The target is a HEPN domain-containing protein from Pseudomonadota: MADLEHASSLLRMAHKDFNALVGMQGNSLFVDEIFGFHVQQAVEKALKAWLCICGGDGYPMTHELARLFTLLENQGEEVEPFWSLVQYTMFAVQARYEEGVADMDEPIDRAAEIRNVLTLLTCVEKLMVSKPLA

The starting binder is a nanobody, numbered sequentially along its chain: QVQLVESGGGLVQAGGSLRLSCAASGRTSSIMAMGWFRQAPGKERDIVAAILLILGNTYYADSVKGRFTISRDNAKNTVYLQMNSLKPEDTAVYYCNAIVFPRSGSSADDSWGQGTQVTVSS

Co-folded model of the target and the binder:
Amino acid sequence: MADLEHASSLLRMAHKDFNALVGMQGNSLFVDEIFGFHVQQAVEKALKAWLCICGGDGYPMTHELARLFTLLENQGEEVEPFWSLVQYTMFAVQARYEEGVADMDEPIDRAAEIRNVLTLLTCVEKLMVSKPLA
Amino acid sequence: QVQLVESGGGLVQAGGSLRLSCAASGRTSSIMAMGWFRQAPGKERDIVAAILLILGNTYYADSVKGRFTISRDNAKNTVYLQMNSLKPEDTAVYYCNAIVFPRSGSSADDSWGQGTQVTVSS
């Protein structure tokens, strides 16, 4: 059974992270590590909300975006448009490891990532609204 | 797919107002959100405002909050941006954008209008 109340709660928190992205877009005082952290947070919450919509609250407590994407694919969900967002796992504050991950060589394209995150959020909201009125 | 046509730009004095319109045509039932972006010379396209058409939530860049209002006309598949208290830093080309479902990874450019120039003189 879908847990739409929990999904809605996760989406509200993801929108707060999205608002932070919008606020940082034109402000060079916010470094890409901070911007990337909020991208990761928004995406994580959106994917967890998506999993709640699919059939309950069985998602792991993880910051690894690839794991959440894989769980959604195993449920038959079409997540391919969003796979590039997996790269933002390295910005998670709670990463199991102190992030000796490959640093990004290029600055984040903030406008592009804002569009990518907004697209993900709106896709999850549409799925939530479509599900359980019956 | 979806075609977007912007209108309403122009030259205005600082402190003035403009109203932009974006009319959508084509497969409009697939649109989930519409928004406005702007691009000043030498800069990226930055989000200005967005409206989610299913739930009605709105988003604004901090630089325009309280001055700009995004709204929709349900009957006409049209989104508006009311721009009040305009400042010279609002000068840019304003683009309408539509987010459609289902998403293909390359659809973003297909969802843009041609842009309308807004110039705010001091």
């Amino acid at each position: 059974m879908a847990d739409l109340e929990h999904a809605s709660s996760l989406l509200r928190m993801a929108h707060k992270d999205f608002n932070a992205l919008v606020g940082m877009q034109g402000n060079s005082l916010f470094v890409d590590e901070i911007f990337g952290f909020h991208v990761q947070q928004a995406v994580e919450k959106a994917l967890k909300a998506w999993l709640c919509i699919c059939g309950g609250d069985g998602y792991p407590m993880t910051h690894e975006l690839a794991r959440l994407f894989t769980l959604l694919e195993n449920q038959g969900e079409e997540v391919e448009p969003f796979w590039s967002l997996v790269q933002y796992t390295m910005f998670a504050v709670q990463a199991r490891y102190e992030e000796g991950v490959a640093d990004m060589d290029e600055p984040i394209d903030r406008a592009a990532e804002i569009r990518n995150v907004l697209t993900l959020l709106t896709c999850v909201e549409k799925l939530m609204v479509s599900k359980p009125l019956a | 797919q979806v075609q977007l046509v912007e209108s309403g730009g122009g030259l205005v004095q600082a402190g003035g107002s403009l109203r932009l319109s974006c009319a959508a045509s084509g497969r409009t039932s697939s649109i989930m959100a519409m928004g406005w972006f702007r691009q000043a010379p030498g800069k990226e396209r930055d989000i200005v405002a967005a409206i989610l058409l299913i739930l009605g939530n709105t988003y604004y860049a901090d630089s325009v909050k309280g001055r700009f209002t995004i709204s929709r006309d349900n009957a006409k598949n049209t989104v508006y941006l009311q721009m009040n208290s305009l400042k010279p830093e609002d000068t840019a080309v304003y683009y309408c954008n539509a987010i459609v479902f289902p998403r293909s990874g390359s659809s973003a450019d297909d969802s843009w209008g041609q842009g309308t120039q807004v110039t705010v003189s001091s």

All structures and outcomes here are computed predictions, not experimental measurements.

## Round 1: Tyr59 and Phe101

The variant carrying Tyr59 to Asn in CDR2 and Phe101 to Gly in CDR3 was predicted to engage the target less strongly than the running best, here the starting design. Both edits removed aromatic rings, but neither binder could be placed reliably on the target, so contacts offered no explanation.

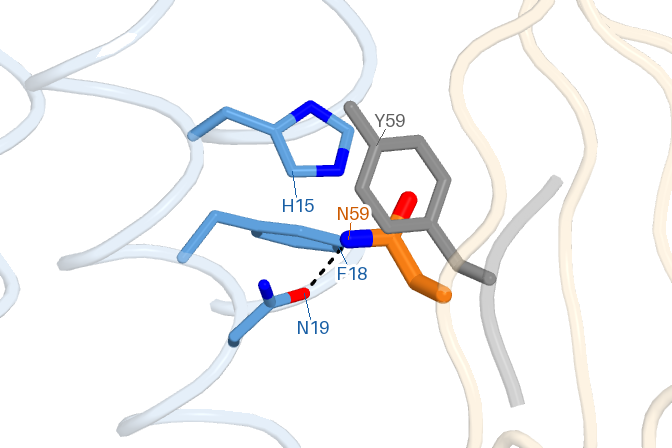
Tyr59 to Asn near target His15, Phe18 and Asn19, with the old side chain gray, the new one orange and target residues blue. Throughout, dashed lines are the polar contacts of just the one model drawn; the text goes by what most predictions agree on, which may be fewer bonds.

## Round 2: Leu52, Ile54, Phe101 and Ala108

The mutant combining Leu52 to Ile and Ile54 to Gln in CDR2 with Phe101 to Trp and Ala108 to Val in CDR3 was expected to bind less avidly than the running best. Its placement remained uncertain, and no single edit could be blamed.

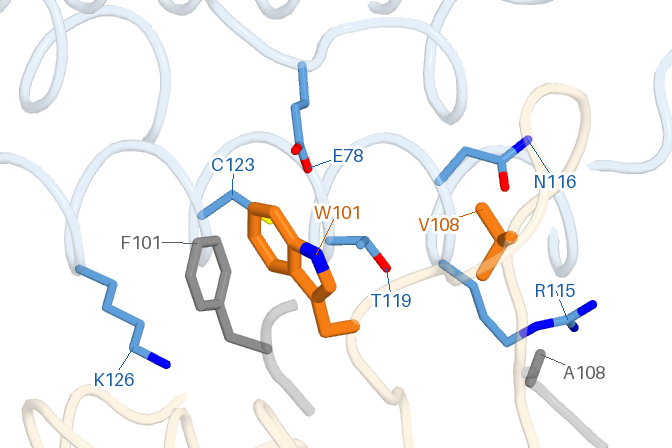
Phe101 to Trp and Ala108 to Val, with target Arg115, Thr119, Cys123 and Lys126.

## Round 3: Ala50 and Tyr59

Engineered into the running best, Ala50 to Met and Tyr59 to Arg loosened predicted binding. These edits added bulk and positive charge to CDR2 without producing an interpretable interface.

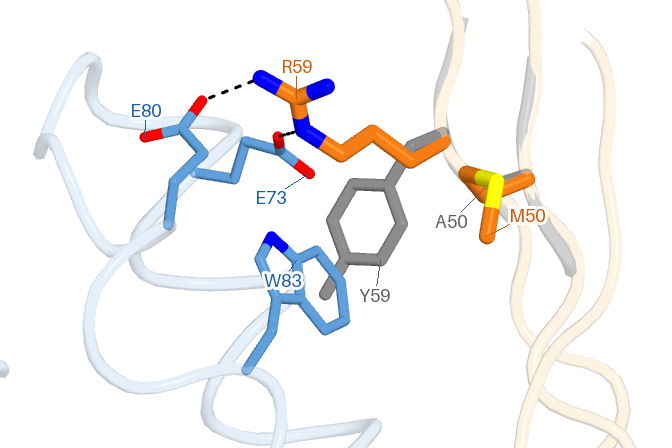
Tyr59 to Arg and Ala50 to Met, with the old binder laid onto the new pose, near target Glu73, Glu80 and Trp83.

## Round 4: Ser29, Leu52, Ile54 and Leu55

Ser29 to Tyr in CDR1 came with Leu52 to Asn, Ile54 to Tyr and Leu55 to Asn in CDR2. Next to the running best, this variant was modelled to bind worse. CDR2 became more polar, but with no dependable pose the cause stayed open.

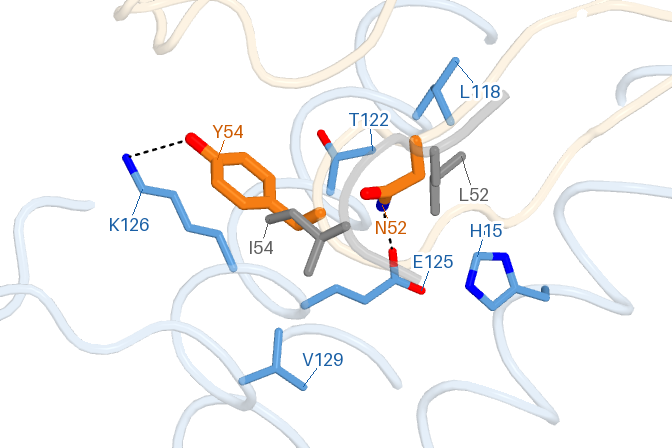
Ile54 to Tyr and Leu52 to Asn, with target Leu118, Thr122, Glu125 and Val129.

## Round 5: Met32, Ala33, Leu52 and Leu55

For Met32 to Trp and Ala33 to Leu in CDR1, with Leu52 to Val and Leu55 to Met in CDR2, the predicted call was reduced binding against the running best. Reshaping these hydrophobic side chains left the binding mode unresolved.

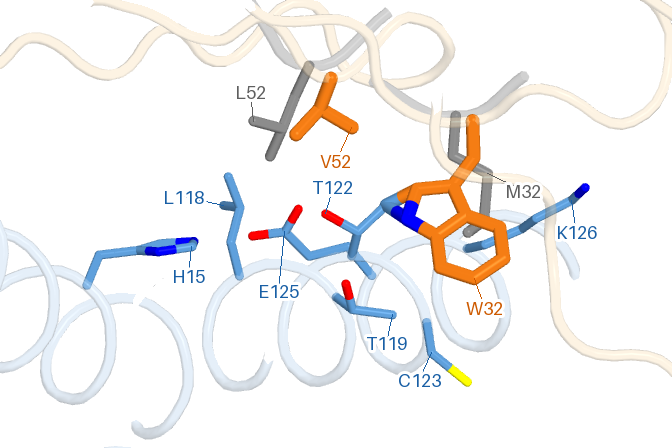
Met32 to Trp and Leu52 to Val, with target Leu118, Thr122, Cys123 and Lys126.

## Round 6: Met32, Leu52, Ile54 and Ala108

The variant with Met32 to Trp, Leu52 to His, Ile54 to Gln and Ala108 to Trp engaged the target less strongly, by prediction, than the running best. Again there were no trustworthy contacts to read, and the starting design remained the running best.

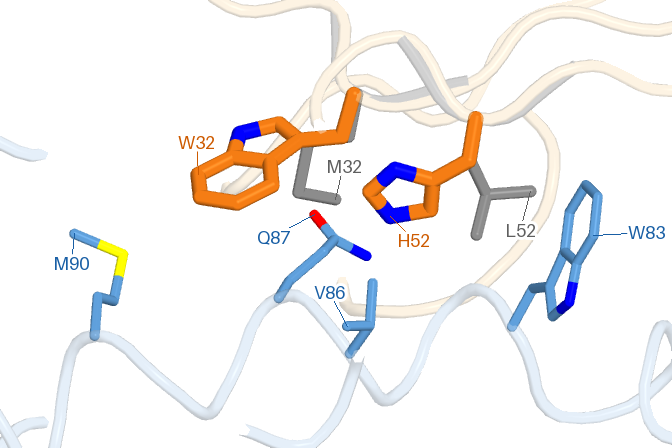
Met32 to Trp and Leu52 to His, with the old binder laid onto the new pose, near target Trp83, Val86, Gln87 and Met90.

## Round 7: Gly105

The Gly105 to Ser mutant, in CDR3, was expected to bind more avidly than the running best, and it was carried forward. The binder now had a credible pose, yet the serine made no consistent contact with the target. Glycine allows unusual backbone freedom, so replacing it may have helped indirectly by restraining the loop.

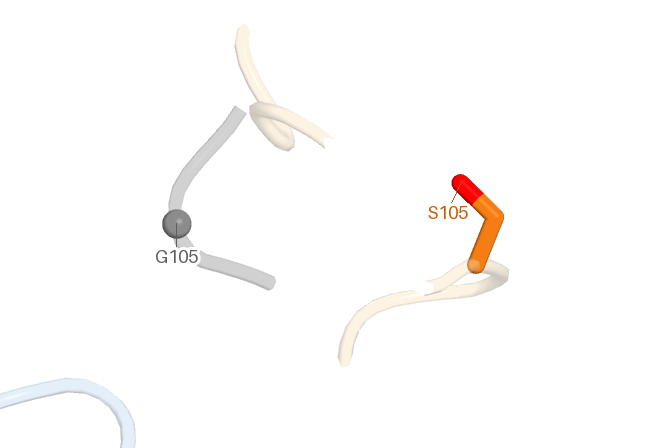
Gly105 to Ser, with the old binder laid onto the new pose and no target residue close enough to draw.

## Round 8: Met32, Leu55, Tyr59 and Arg103

Introduced together, Met32 to Arg, Leu55 to Asp, Tyr59 to Phe and Arg103 to His greatly loosened predicted binding relative to the running best, and the pose became uncertain.

Beforehand, binder Met32 had rested on target Thr122 and Cys123, Leu55 on target Glu125, and Arg103 on target Pro81. Binder Tyr59 had lain against target His15, Phe18 and Asn19, hydrogen bonding to the histidine. Phenylalanine lacks the hydroxyl that probably made that bond, and an aspartate could repel target Glu125, but neither effect was isolated.

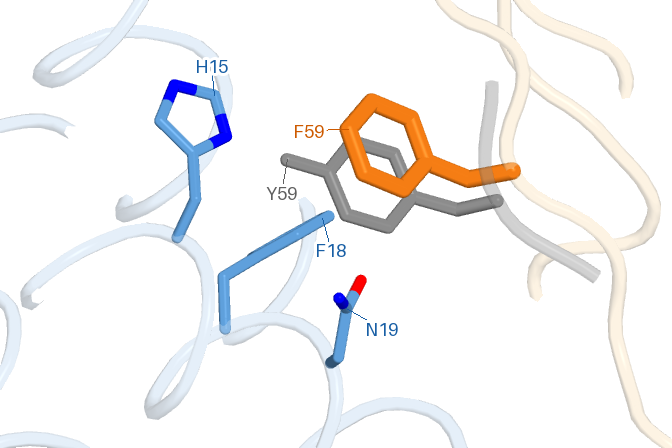
Tyr59 to Phe, with target His15, Phe18 and Asn19.

## Round 9: Met32

Next to the running best, the Met32 to Glu variant was predicted to bind worse. The methionine had packed against target Thr122 and Cys123, whereas the glutamate variant had no reliable placement. Losing that packing may have mattered in this background.

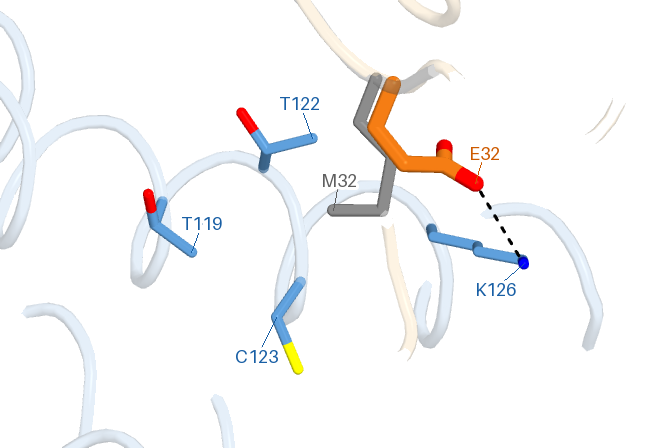
Met32 to Glu, with target Thr119, Thr122, Cys123 and Lys126.

## Round 10: Asn97

For Asn97 to Ala, at the base of CDR3, the predicted call was weaker binding than the running best. The asparagine had only grazed target Arg115, yet without it the pose was no longer dependable. So light a contact hardly explained the result.

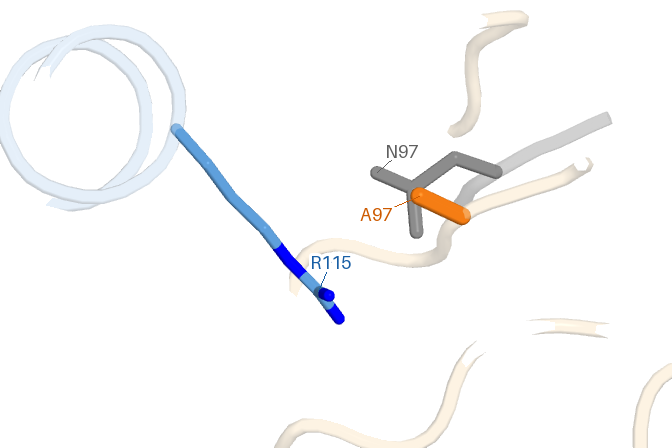
Asn97 to Ala, with target Arg115.

## Round 11: Met32 and Leu52

The variant pairing Met32 to Glu with Leu52 to Ile was predicted to engage the target far more strongly than the running best, and both edits were kept.

Binder Glu32 left target Thr122 and Cys123 for a salt bridge with target Lys126. Binder Ile52 retained the leucine's contacts with target Leu118 and Thr122 and added Glu125. Nearby, binder Ile54 settled onto target Thr122 and Glu125, and binder Asn57 hydrogen bonded to that glutamate, while binder Phe101 left target Pro81 and Phe82.

Only Ile52 separated this variant from that of round 9, so it made the difference when Glu32 was present. Its branched shape may have seated CDR2 on the helix in a way that let the charges pair, although it had not rescued the combination in round 2.

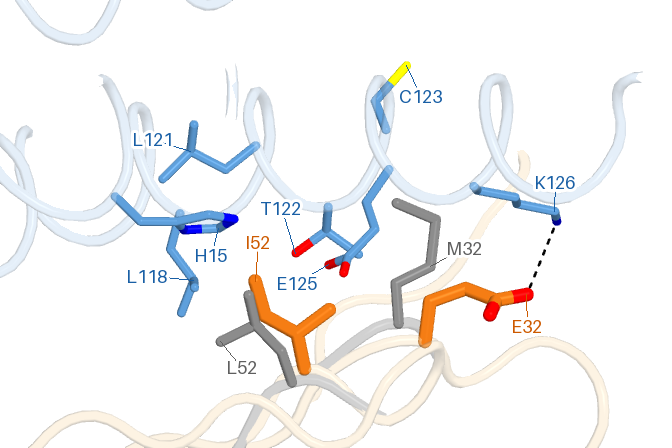
Leu52 to Ile and Met32 to Glu, with target Leu118, Thr122, Glu125 and Lys126.

## Round 12: Ser106 and Ser107

The mutant with Ser106 to Thr and Ser107 to Arg was expected to bind more avidly than the running best, which it replaced. Neither CDR3 serine had held a stable contact. Binder Thr106 now packed against target Trp50, Glu78 and Cys123 and hydrogen bonded to the Glu78 backbone, while binder Arg107 lay on target Pro81. Together they probably gave the loop a new foothold, with threonine offering both a methyl group for packing and a hydroxyl for bonding.

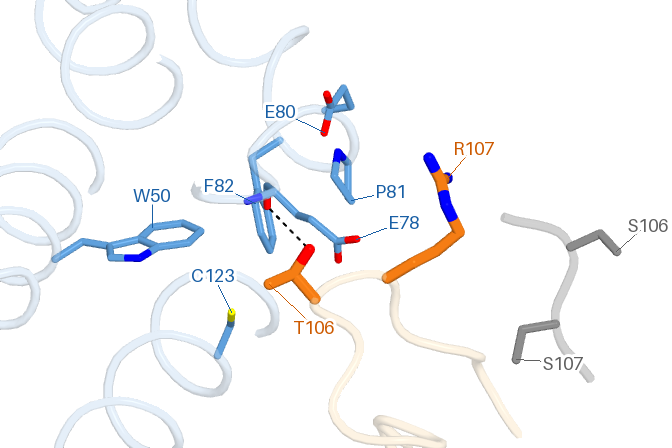
Ser106 to Thr and Ser107 to Arg, with the old binder laid onto the new pose, near target Trp50, Glu78, Pro81 and Cys123.

## Round 13: Phe101

Engineered into the running best, Phe101 to Leu sharply loosened predicted binding. The ring had covered target Thr119, Thr122 and Cys123. Leucine kept the latter two and gained a backbone hydrogen bond to target Lys126, but lost Thr119, and binder Ile54 slipped off target Thr122. The smaller side chain apparently left a packing deficit that nothing in this variant made up.

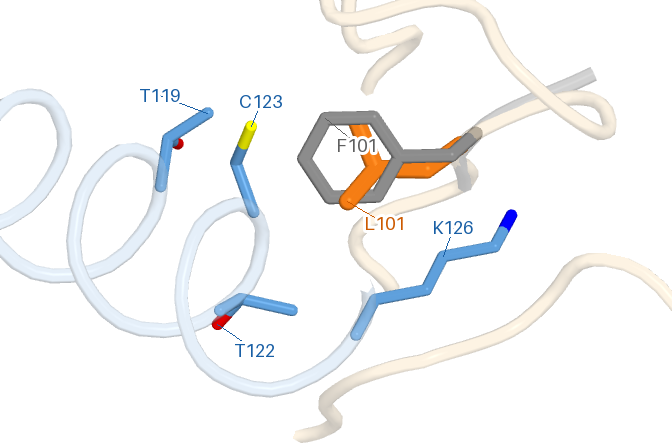
Phe101 to Leu, with target Thr119, Thr122, Cys123 and Lys126.

## Round 14: Met34, Leu55, Phe101 and Asp110

Met34 to Val, Leu55 to Phe, Phe101 to Leu and Asp110 to Glu were made together. Next to the running best, the variant was modelled to bind better, and all four were carried forward.

Binder Phe55 extended the leucine's contact with target Glu125 to the hydrophobic Met128 and Val129. Binder Glu110, a methylene longer than aspartate, turned a glancing contact with target Arg115 into a salt bridge. Binder Leu101 packed on target Thr122, Cys123 and Lys126, again missing Thr119, and binder Thr106 lost target Cys123. Neither residue at binder position 34, in CDR1, held a steady contact. Given round 13, the accompanying edits probably offset or accommodated the leucine, though their shares could not be separated.

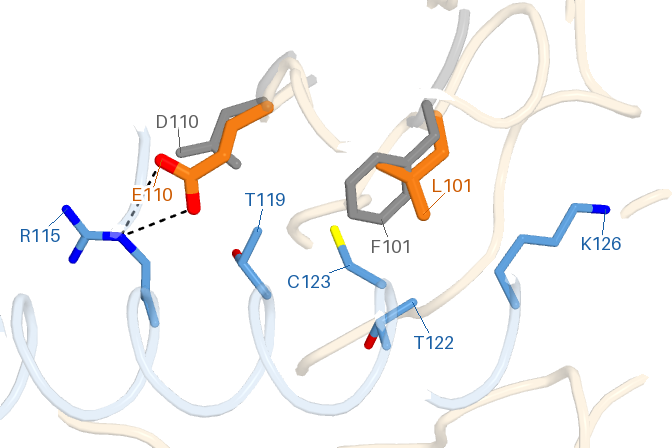
Phe101 to Leu and Asp110 to Glu, with target Arg115, Thr122, Cys123 and Lys126.

## Round 15: Ser104, Ser105, Arg107 and Glu110

For Ser104 to Asp, Ser105 to Glu, Arg107 to Ile and Glu110 to Ser, all in CDR3, the predicted call was greatly reduced binding against the running best, with no reliable pose. Binder Ser104 had made no lasting contact, and Ser105 had only brushed target Cys123. Binder Arg107, however, had by then formed salt bridges with target Glu78 and Glu80, and binder Glu110 with target Arg115. Removing those partners while adding acids to a loop near the target's glutamates plausibly explained the loss.

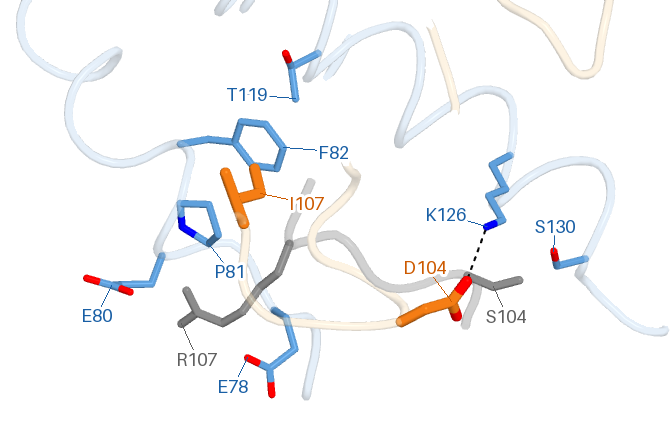
Arg107 to Ile and Ser104 to Asp, with target Glu78, Glu80, Pro81 and Lys126.

## The overall best design

The round 14 design ranked highest, with a confidently modelled interface and far better predicted binding than the start. It retained the edits of rounds 7, 11, 12 and 14.

Its sequence was: QVQLVESGGGLVQAGGSLRLSCAASGRTSSIEAVGWFRQAPGKERDIVAAIILIFGNTYYADSVKGRFTISRDNAKNTVYLQMNSLKPEDTAVYYCNAIVLPRSSTRADESWGQGTQVTVSS

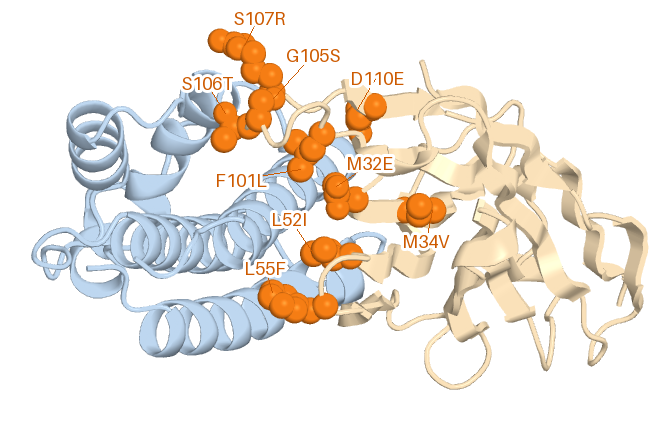
The whole final complex, with the target pale blue, the binder pale orange and side chains that differ from the start as orange spheres.

## What this target wants from a binder

The predictions favored hydrophobic cover along the target helix from Leu118 to Val129, supplied by binder Ala33, Ile52, Ile54, Phe55, Ile99 and Leu101. Around it they favored complementary charges: acids at binder positions 32 and 110 for target Lys126 and Arg115, and arginine at 107 for target Glu78 and Glu80. In CDR3 they also favored serine over glycine at 105, asparagine over alanine at 97, and a threonine at 106 that reached target Trp50 and the Glu78 backbone.

Binder Tyr59 covered target His15, Phe18, Asn19 and Val22, and every combination replacing it fared worse. The framework contributed too, with binder Ile47 against target Val22, Gln25 and Ile114, and binder Phe37 and Trp112 against target Arg115. Binder Glu44 sat near target Asp109, a possible repulsion left untested.

The predictions disfavored combinations that put polar residues in place of the CDR2 hydrophobes or stripped CDR3 of its salt bridges. They also argued against judging an edit outside its context: binder Glu32 and Leu101 each lowered predicted binding alone, yet both belonged to the best design.